The target is an Hpt domain-containing protein from Telluribacter, possibly just one domain of it: MVPIQFPDALDNTILQELYADDVNYATLMFELFLSEIVPQVYELKQVAEQQNWPLFRQISHKIKPTFGMVGITQMEHWFDKLEAAQDLQSATEIIDVVHTKLAQVLPVIHSAHTHLKSLQDEN

The starting binder is a nanobody: QVQLVESGGGLVQAEGSLRLSCLVSGDISGVLGIGWYRQAPGKQREFVARIVLWSYLDYADSVRGRFTISKDNSKKTLYLQMGSLQPEDTAVYYCRLGEDRSYWGQGTQVTVSS

The site is mostly helical. Target L18, Y25, L28, M29, L32, I37, P65, T66 and M69 offer a largely nonpolar surface, with charges at E17, E36, K62 and the loop residue D22. The nanobody meets it mainly through CDR2, where R50 forms a salt bridge with target D22 and V52, L53, W54, Y56 and D58 lie against the helices. Binder L32 in CDR1 touches target P65, T66 and M69, while E99 and R101 in CDR3 reach target L18.

Residues are numbered sequentially along each chain, not by an antibody scheme. All structures here are modelled, and every effect is judged from the computed interface rather than measured. Each variant is compared with the template, the best design up to that point.

## Variant 1: position 53

L to H at position 53, in CDR2, gives a far poorer predicted binder. The leucine rests on target L32, I37 and T66, whereas the histidine variant cannot be placed on the target with confidence. A rigid, polar ring may suit this patch badly, though there are no reliable new contacts to check that against.

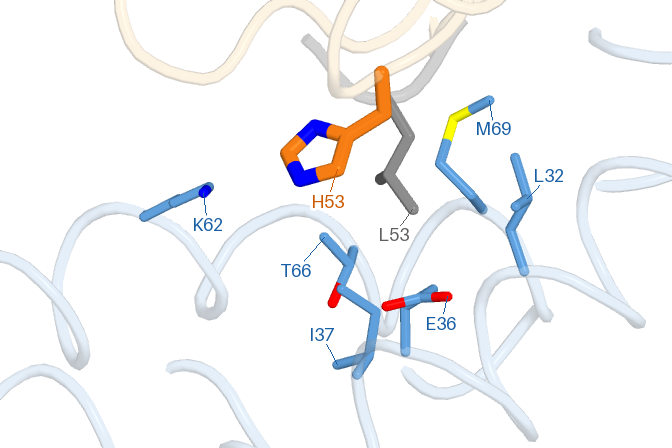
L to H at position 53 near target L32, I37 and T66, with the old side chain gray, the new one orange and target residues blue. Here and below, any dashes link polar atoms that lie close in one sampled model; some don't hold up in repeat predictions, and the text doesn't count them.

## Variant 2: position 33

With G to A at position 33, in CDR1, predicted affinity increases. Glycine only grazes target Y25, but the added methyl packs against it, probably filling a small gap beside the ring. The binder's G98 backbone also gains a hydrogen bond to Y25, and its R101 picks up target E17. This variant becomes the template.

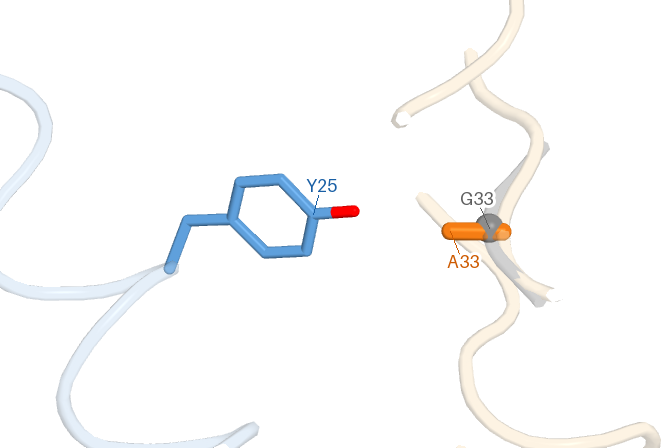
G to A at position 33, beside target Y25.

## Variant 3: position 56

Y to Q at position 56, in CDR2, underperforms in silico. Tyrosine lies on target L32 and E36 and hydrogen-bonds to the latter; glutamine keeps only L32. Binder L53 also loses target M29, W54 loses target I37, and the G98 bond to target Y25 goes. The smaller side chain seems to give the surrounding interface less support.

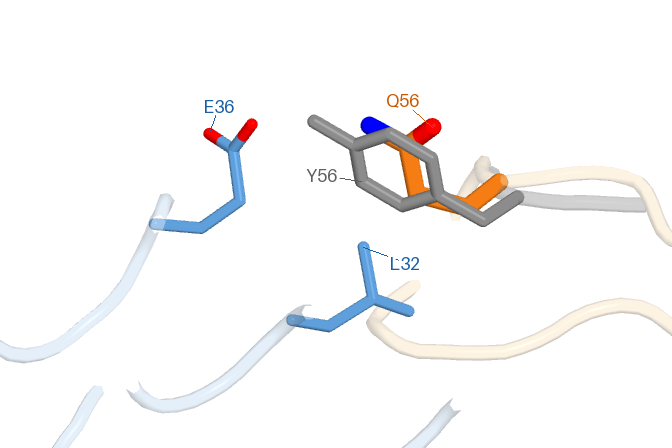
Y to Q at position 56, with target L32 and E36.

## Variant 4: position 54

By the model, W to Y at position 54 makes the nanobody less likely to bind. This CDR2 tryptophan spans target I37 and K62, while tyrosine reaches only K62, so the larger indole is probably needed to cover both. Binder V52 also comes off target L28, and G98 again loses its bond to target Y25.

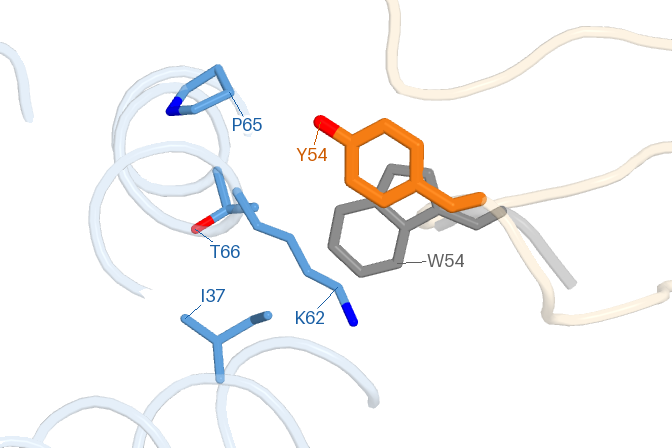
W to Y at position 54, among target I37, K62, P65 and T66.

## Variant 5: position 33

A to S at position 33 leaves predicted affinity about the same. Serine preserves the packing on target Y25 and adds a hydrogen bond to it, while binder R101 trades target E17 for Y19. The new bond may only repay the cost of taking a hydroxyl out of water. Either small side chain serves, and the template keeps alanine.

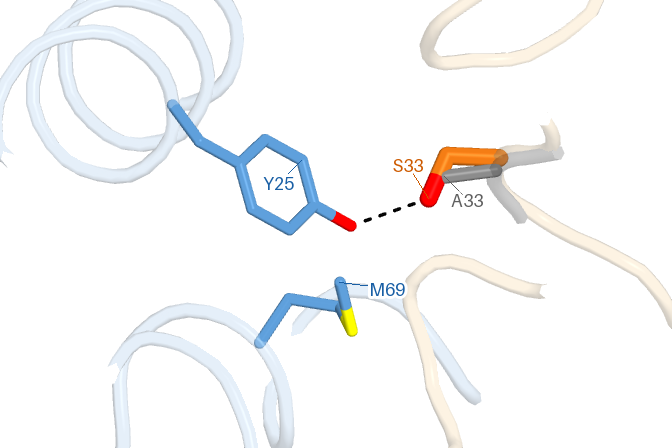
A to S at position 33, with target Y25 and M69.

## Variant 6: position 53

L to K at position 53 performs on a par with the template in silico. Leucine here contacts target M29, L32 and I37; lysine retains L32 and forms a salt bridge with target E36. The binder settles differently, its own L32 moving from target P65 and T66 to E36 and I37, and its A33 from target Y25 to M29.

Unlike histidine, lysine has a flexible hydrocarbon stem that can pack while its tip finds an acid, which may be why it is tolerated. The edit is not carried forward.

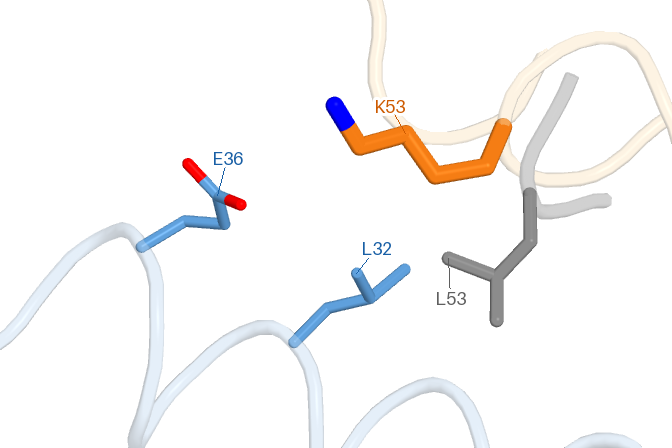
L to K at position 53 near target L32 and E36, with the old binder laid onto the new pose.

## Variant 7: position 50

Predicted affinity decreases sharply with R to T at position 50, in CDR2. Arginine both pairs with target D22 and lies against target Y25, and with threonine the model finds no dependable binding arrangement. A short, neutral side chain presumably can do neither job.

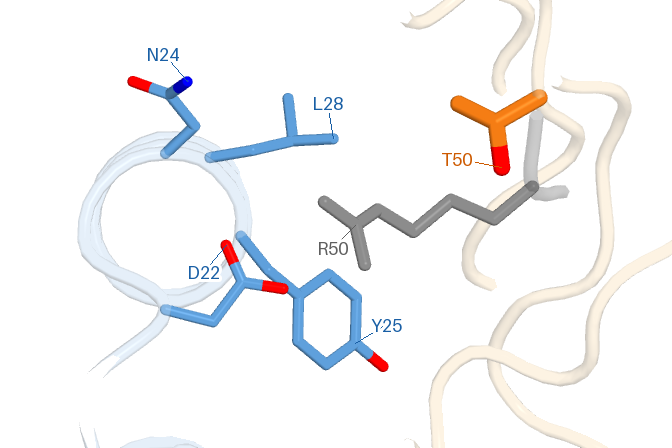
R to T at position 50, with target D22, Y25 and L28.

## Variant 8: position 101

R to Y at position 101, in CDR3, yields a poorer predicted binder. Arginine packs along target E17 and L18, and tyrosine replaces that with a hydrogen bond to the L18 backbone. The bond apparently does not make up for losing a flexible, positive side chain next to a glutamate.

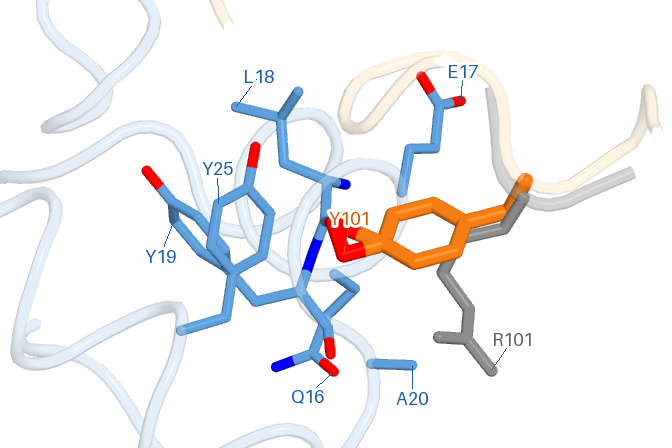
R to Y at position 101, near target E17, L18 and Y19.

## Variant 9: position 50

The variant with R to K at position 50 is much less likely to bind, by the model. Although the charge is conserved, no trustworthy pose emerges to replace the one in which arginine meets target D22 and Y25. Charge alone is therefore not enough in this template. Arginine's reach and its flat guanidinium, well suited to a carboxylate and an aromatic ring, may be what counts.

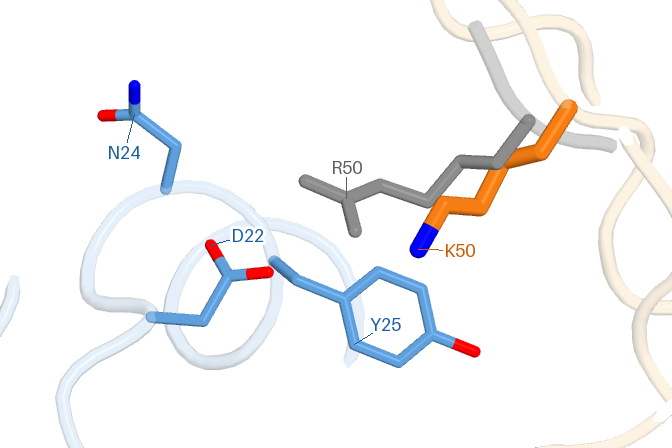
R to K at position 50, beside target D22, N24 and Y25.

## Variant 10: position 50

R to M at position 50 underperforms the template in silico. Methionine still packs on target Y25 but cannot form the salt bridge with D22. Instead the binder's framework Y37 hydrogen-bonds to D22, and its R96 to the target L18 backbone. The loss is smaller than with threonine or lysine, perhaps because a flexible, nonpolar chain preserves part of arginine's fit.

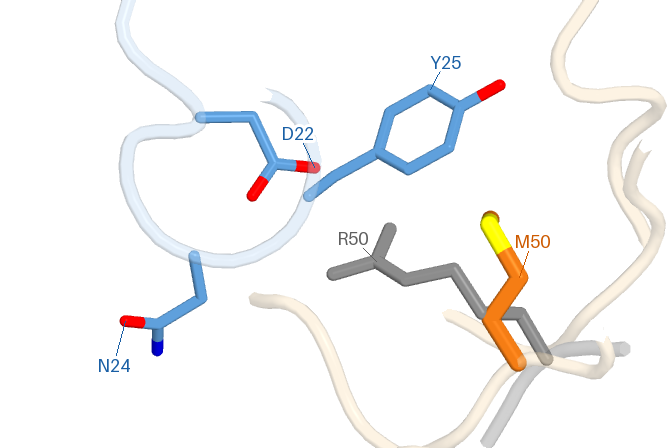
R to M at position 50, with target D22 and Y25.

## Variant 11: position 56

Y to S at position 56 produces a much poorer predicted binder. Serine makes no lasting contact with the target, giving up tyrosine's hold on both L32 and E36. Binder L53 leaves target M29 for E36 and M69, and binder Y37 bonds to target D22, without rescuing the result. From tyrosine through glutamine to serine, the prediction falls as the side chain shrinks and covers less of the helix.

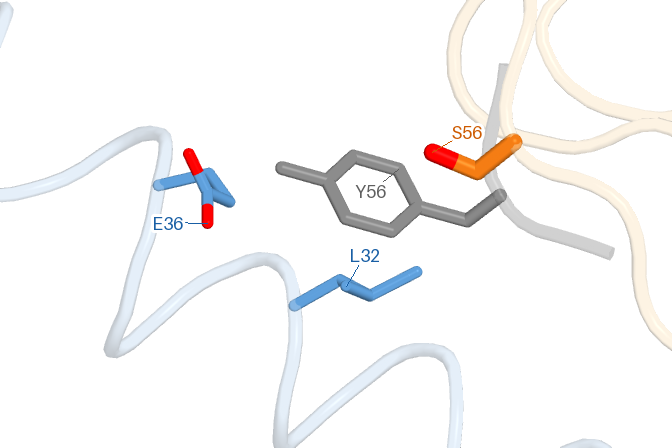
Y to S at position 56, opposite target L32 and E36.

## Variant 12: position 50

With R to F at position 50, predicted affinity decreases steeply. The changes mirror those with methionine: packing on target Y25 remains, the D22 salt bridge goes, and binder Y37 and R96 gain the same hydrogen bonds. The contacts thus do not explain why phenylalanine fares worse, though its rigid bulk could be harder to accommodate.

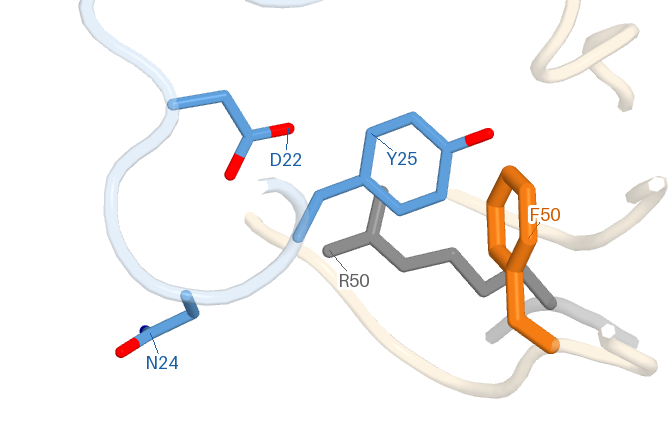
R to F at position 50, alongside target D22, N24 and Y25.

## Variant 13: position 99

E to M at position 99, in CDR3, outperforms the template in silico by a wide margin. Glutamate sits against target M69, yet methionine merely brushes target L18. Binder L32 and A33 gain target M29, and binder Y37 bonds to target D22. Meanwhile binder L32 loses target P65, V52 loses target L28, and R50 loses its salt bridge, so that pairing is not indispensable.

These exchanges do not readily account for so large a gain. One possibility is that it comes from removing a charge from nonpolar surroundings. The variant is the new template.

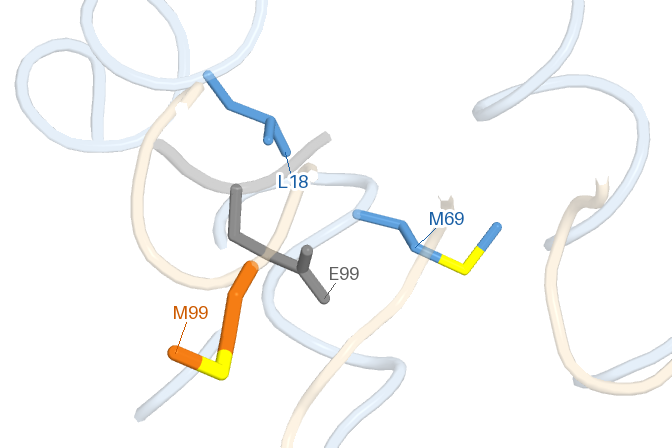
E to M at position 99, with target L18 and M69.

## Variant 14: position 30

G to W at position 30, in CDR1, makes binding far less likely, by the model. Glycine hardly meets target P65, and tryptophan, for all its size, only skims target K62. Binder L32 loses target M29 and M69, and A33 loses M29 too, although R50 regains its salt bridge and V52 returns to target L28. The bulk, or the loss of glycine's backbone freedom, probably disturbs how CDR1 sits.

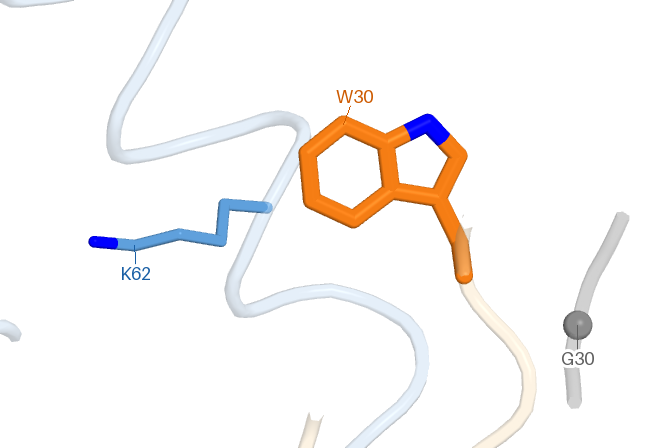
G to W at position 30 near target K62, with the old binder laid onto the new pose.

## Variant 15: position 98

G to D at position 98, in CDR3, gives a better predicted binder. Glycine makes only glancing contact with target L18 and Y25, whereas aspartate packs on both and hydrogen-bonds to Y25. Binder S102 gains hydrogen bonds with target E17, and R50 pairs with target D22 again as Y37 releases it. Binder L32 and A33 give up target M29.

A short acceptor seems well matched to the tyrosine hydroxyl, and may steady the loop as well. The edit joins the template.

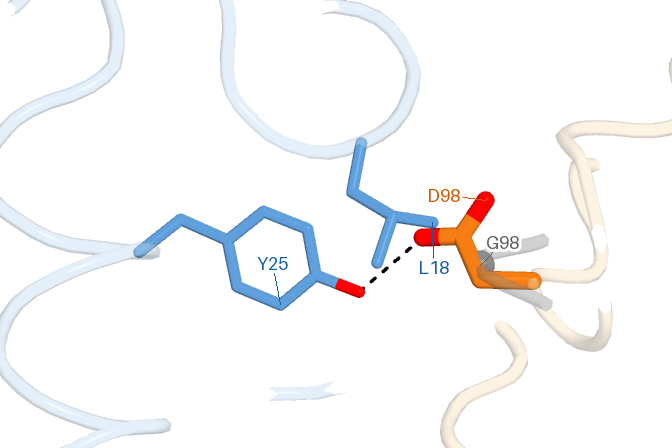
G to D at position 98, against target L18 and Y25.

## Variant 16: position 102

Predicted affinity is essentially unchanged by S to A at position 102, in CDR3. Serine bonds to target E17 through both its backbone and its hydroxyl. Alanine keeps the backbone bond and packs on E17, suggesting that the hydroxyl is dispensable. The template retains serine.

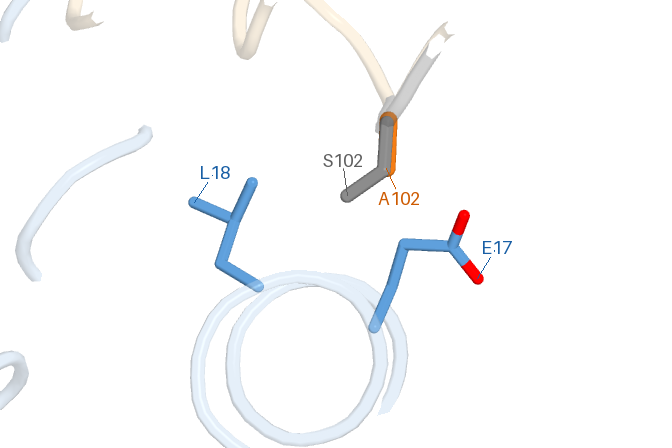
S to A at position 102, next to target E17 and L18.

## Variant 17: position 56

Y to R at position 56 makes a comparable predicted binder. Arginine gives up tyrosine's packing and hydrogen bond at target E36, but lies across target L28 and L32; binder L53 loses target I37. No salt bridge with E36 appears. Taken with glutamine and serine on the earlier template, this suggests that broad coverage of the helix matters more than the particular hydrogen bond. Tyrosine stays.

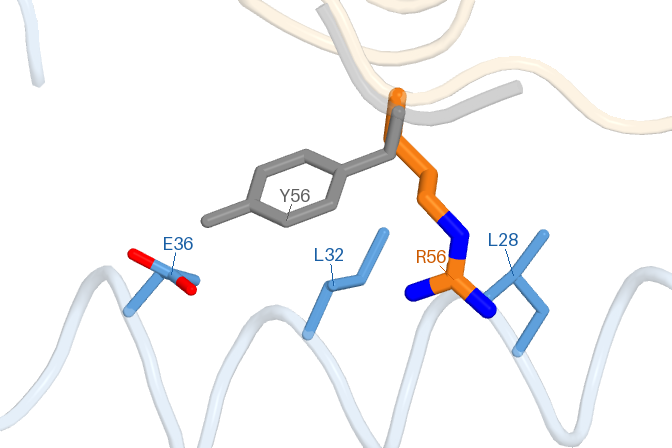
Y to R at position 56, with target L28, L32 and E36.

## Variant 18: position 53

L to I at position 53 roughly matches the template in silico. Leucine touches target L32, I37 and M69, and isoleucine only M69. Binder W54 gains target I63, while binder L32 loses target T66. As with lysine, an aliphatic chain appears acceptable even when its partners change. The edit is not kept.

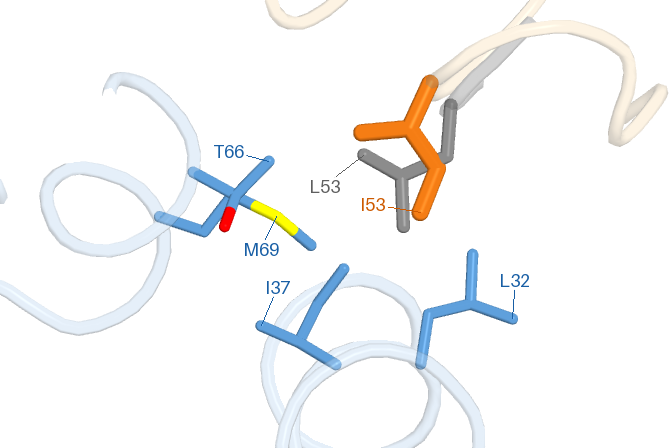
L to I at position 53, among target L32, I37, T66 and M69.

## What the target wants

The best design carries G to A at position 33, E to M at position 99 and G to D at position 98. It is a far better predicted binder than the starting nanobody, with a confidently modelled interface.

Its sequence is: QVQLVESGGGLVQAEGSLRLSCLVSGDISGVLAIGWYRQAPGKQREFVARIVLWSYLDYADSVRGRFTISKDNSKKTLYLQMGSLQPEDTAVYYCRLDMDRSYWGQGTQVTVSS

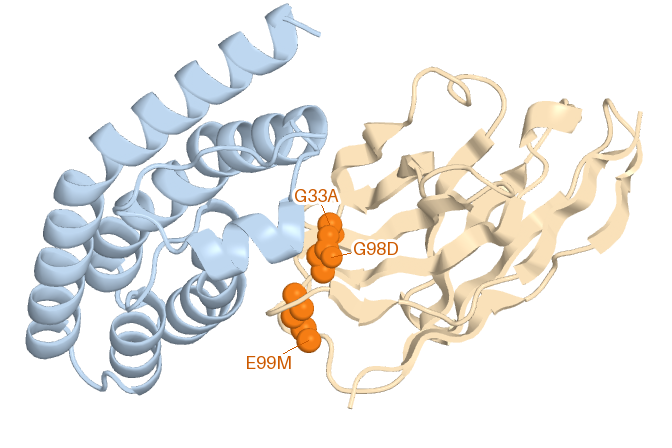
The final complex, with the target pale blue, the binder pale orange and the side chains that differ from the start as orange spheres.

The predictions favor surrounding target Y25 with three binder residues: a small alanine or serine at 33, aspartate at 98 to accept a hydrogen bond, and arginine at 50, which also reaches target D22. Threonine, lysine, methionine and phenylalanine at 50 all lower predicted affinity.

Across the helices, they favor broad side chains: tryptophan over tyrosine at binder position 54, near target K62 and T66, and tyrosine or arginine at 56, over target L32, rather than glutamine or serine. Position 53 accepts leucine, isoleucine or lysine, but histidine is best avoided. Binder L32, V52 and D58 complete this face, though none is varied here.

In CDR3, the model prefers methionine to glutamate at 99 and arginine to tyrosine at 101, while serine or alanine at 102 supports a backbone bond to target E17. Bulk that finds little to pack against, as with tryptophan at binder position 30, is strongly disfavored in the predictions.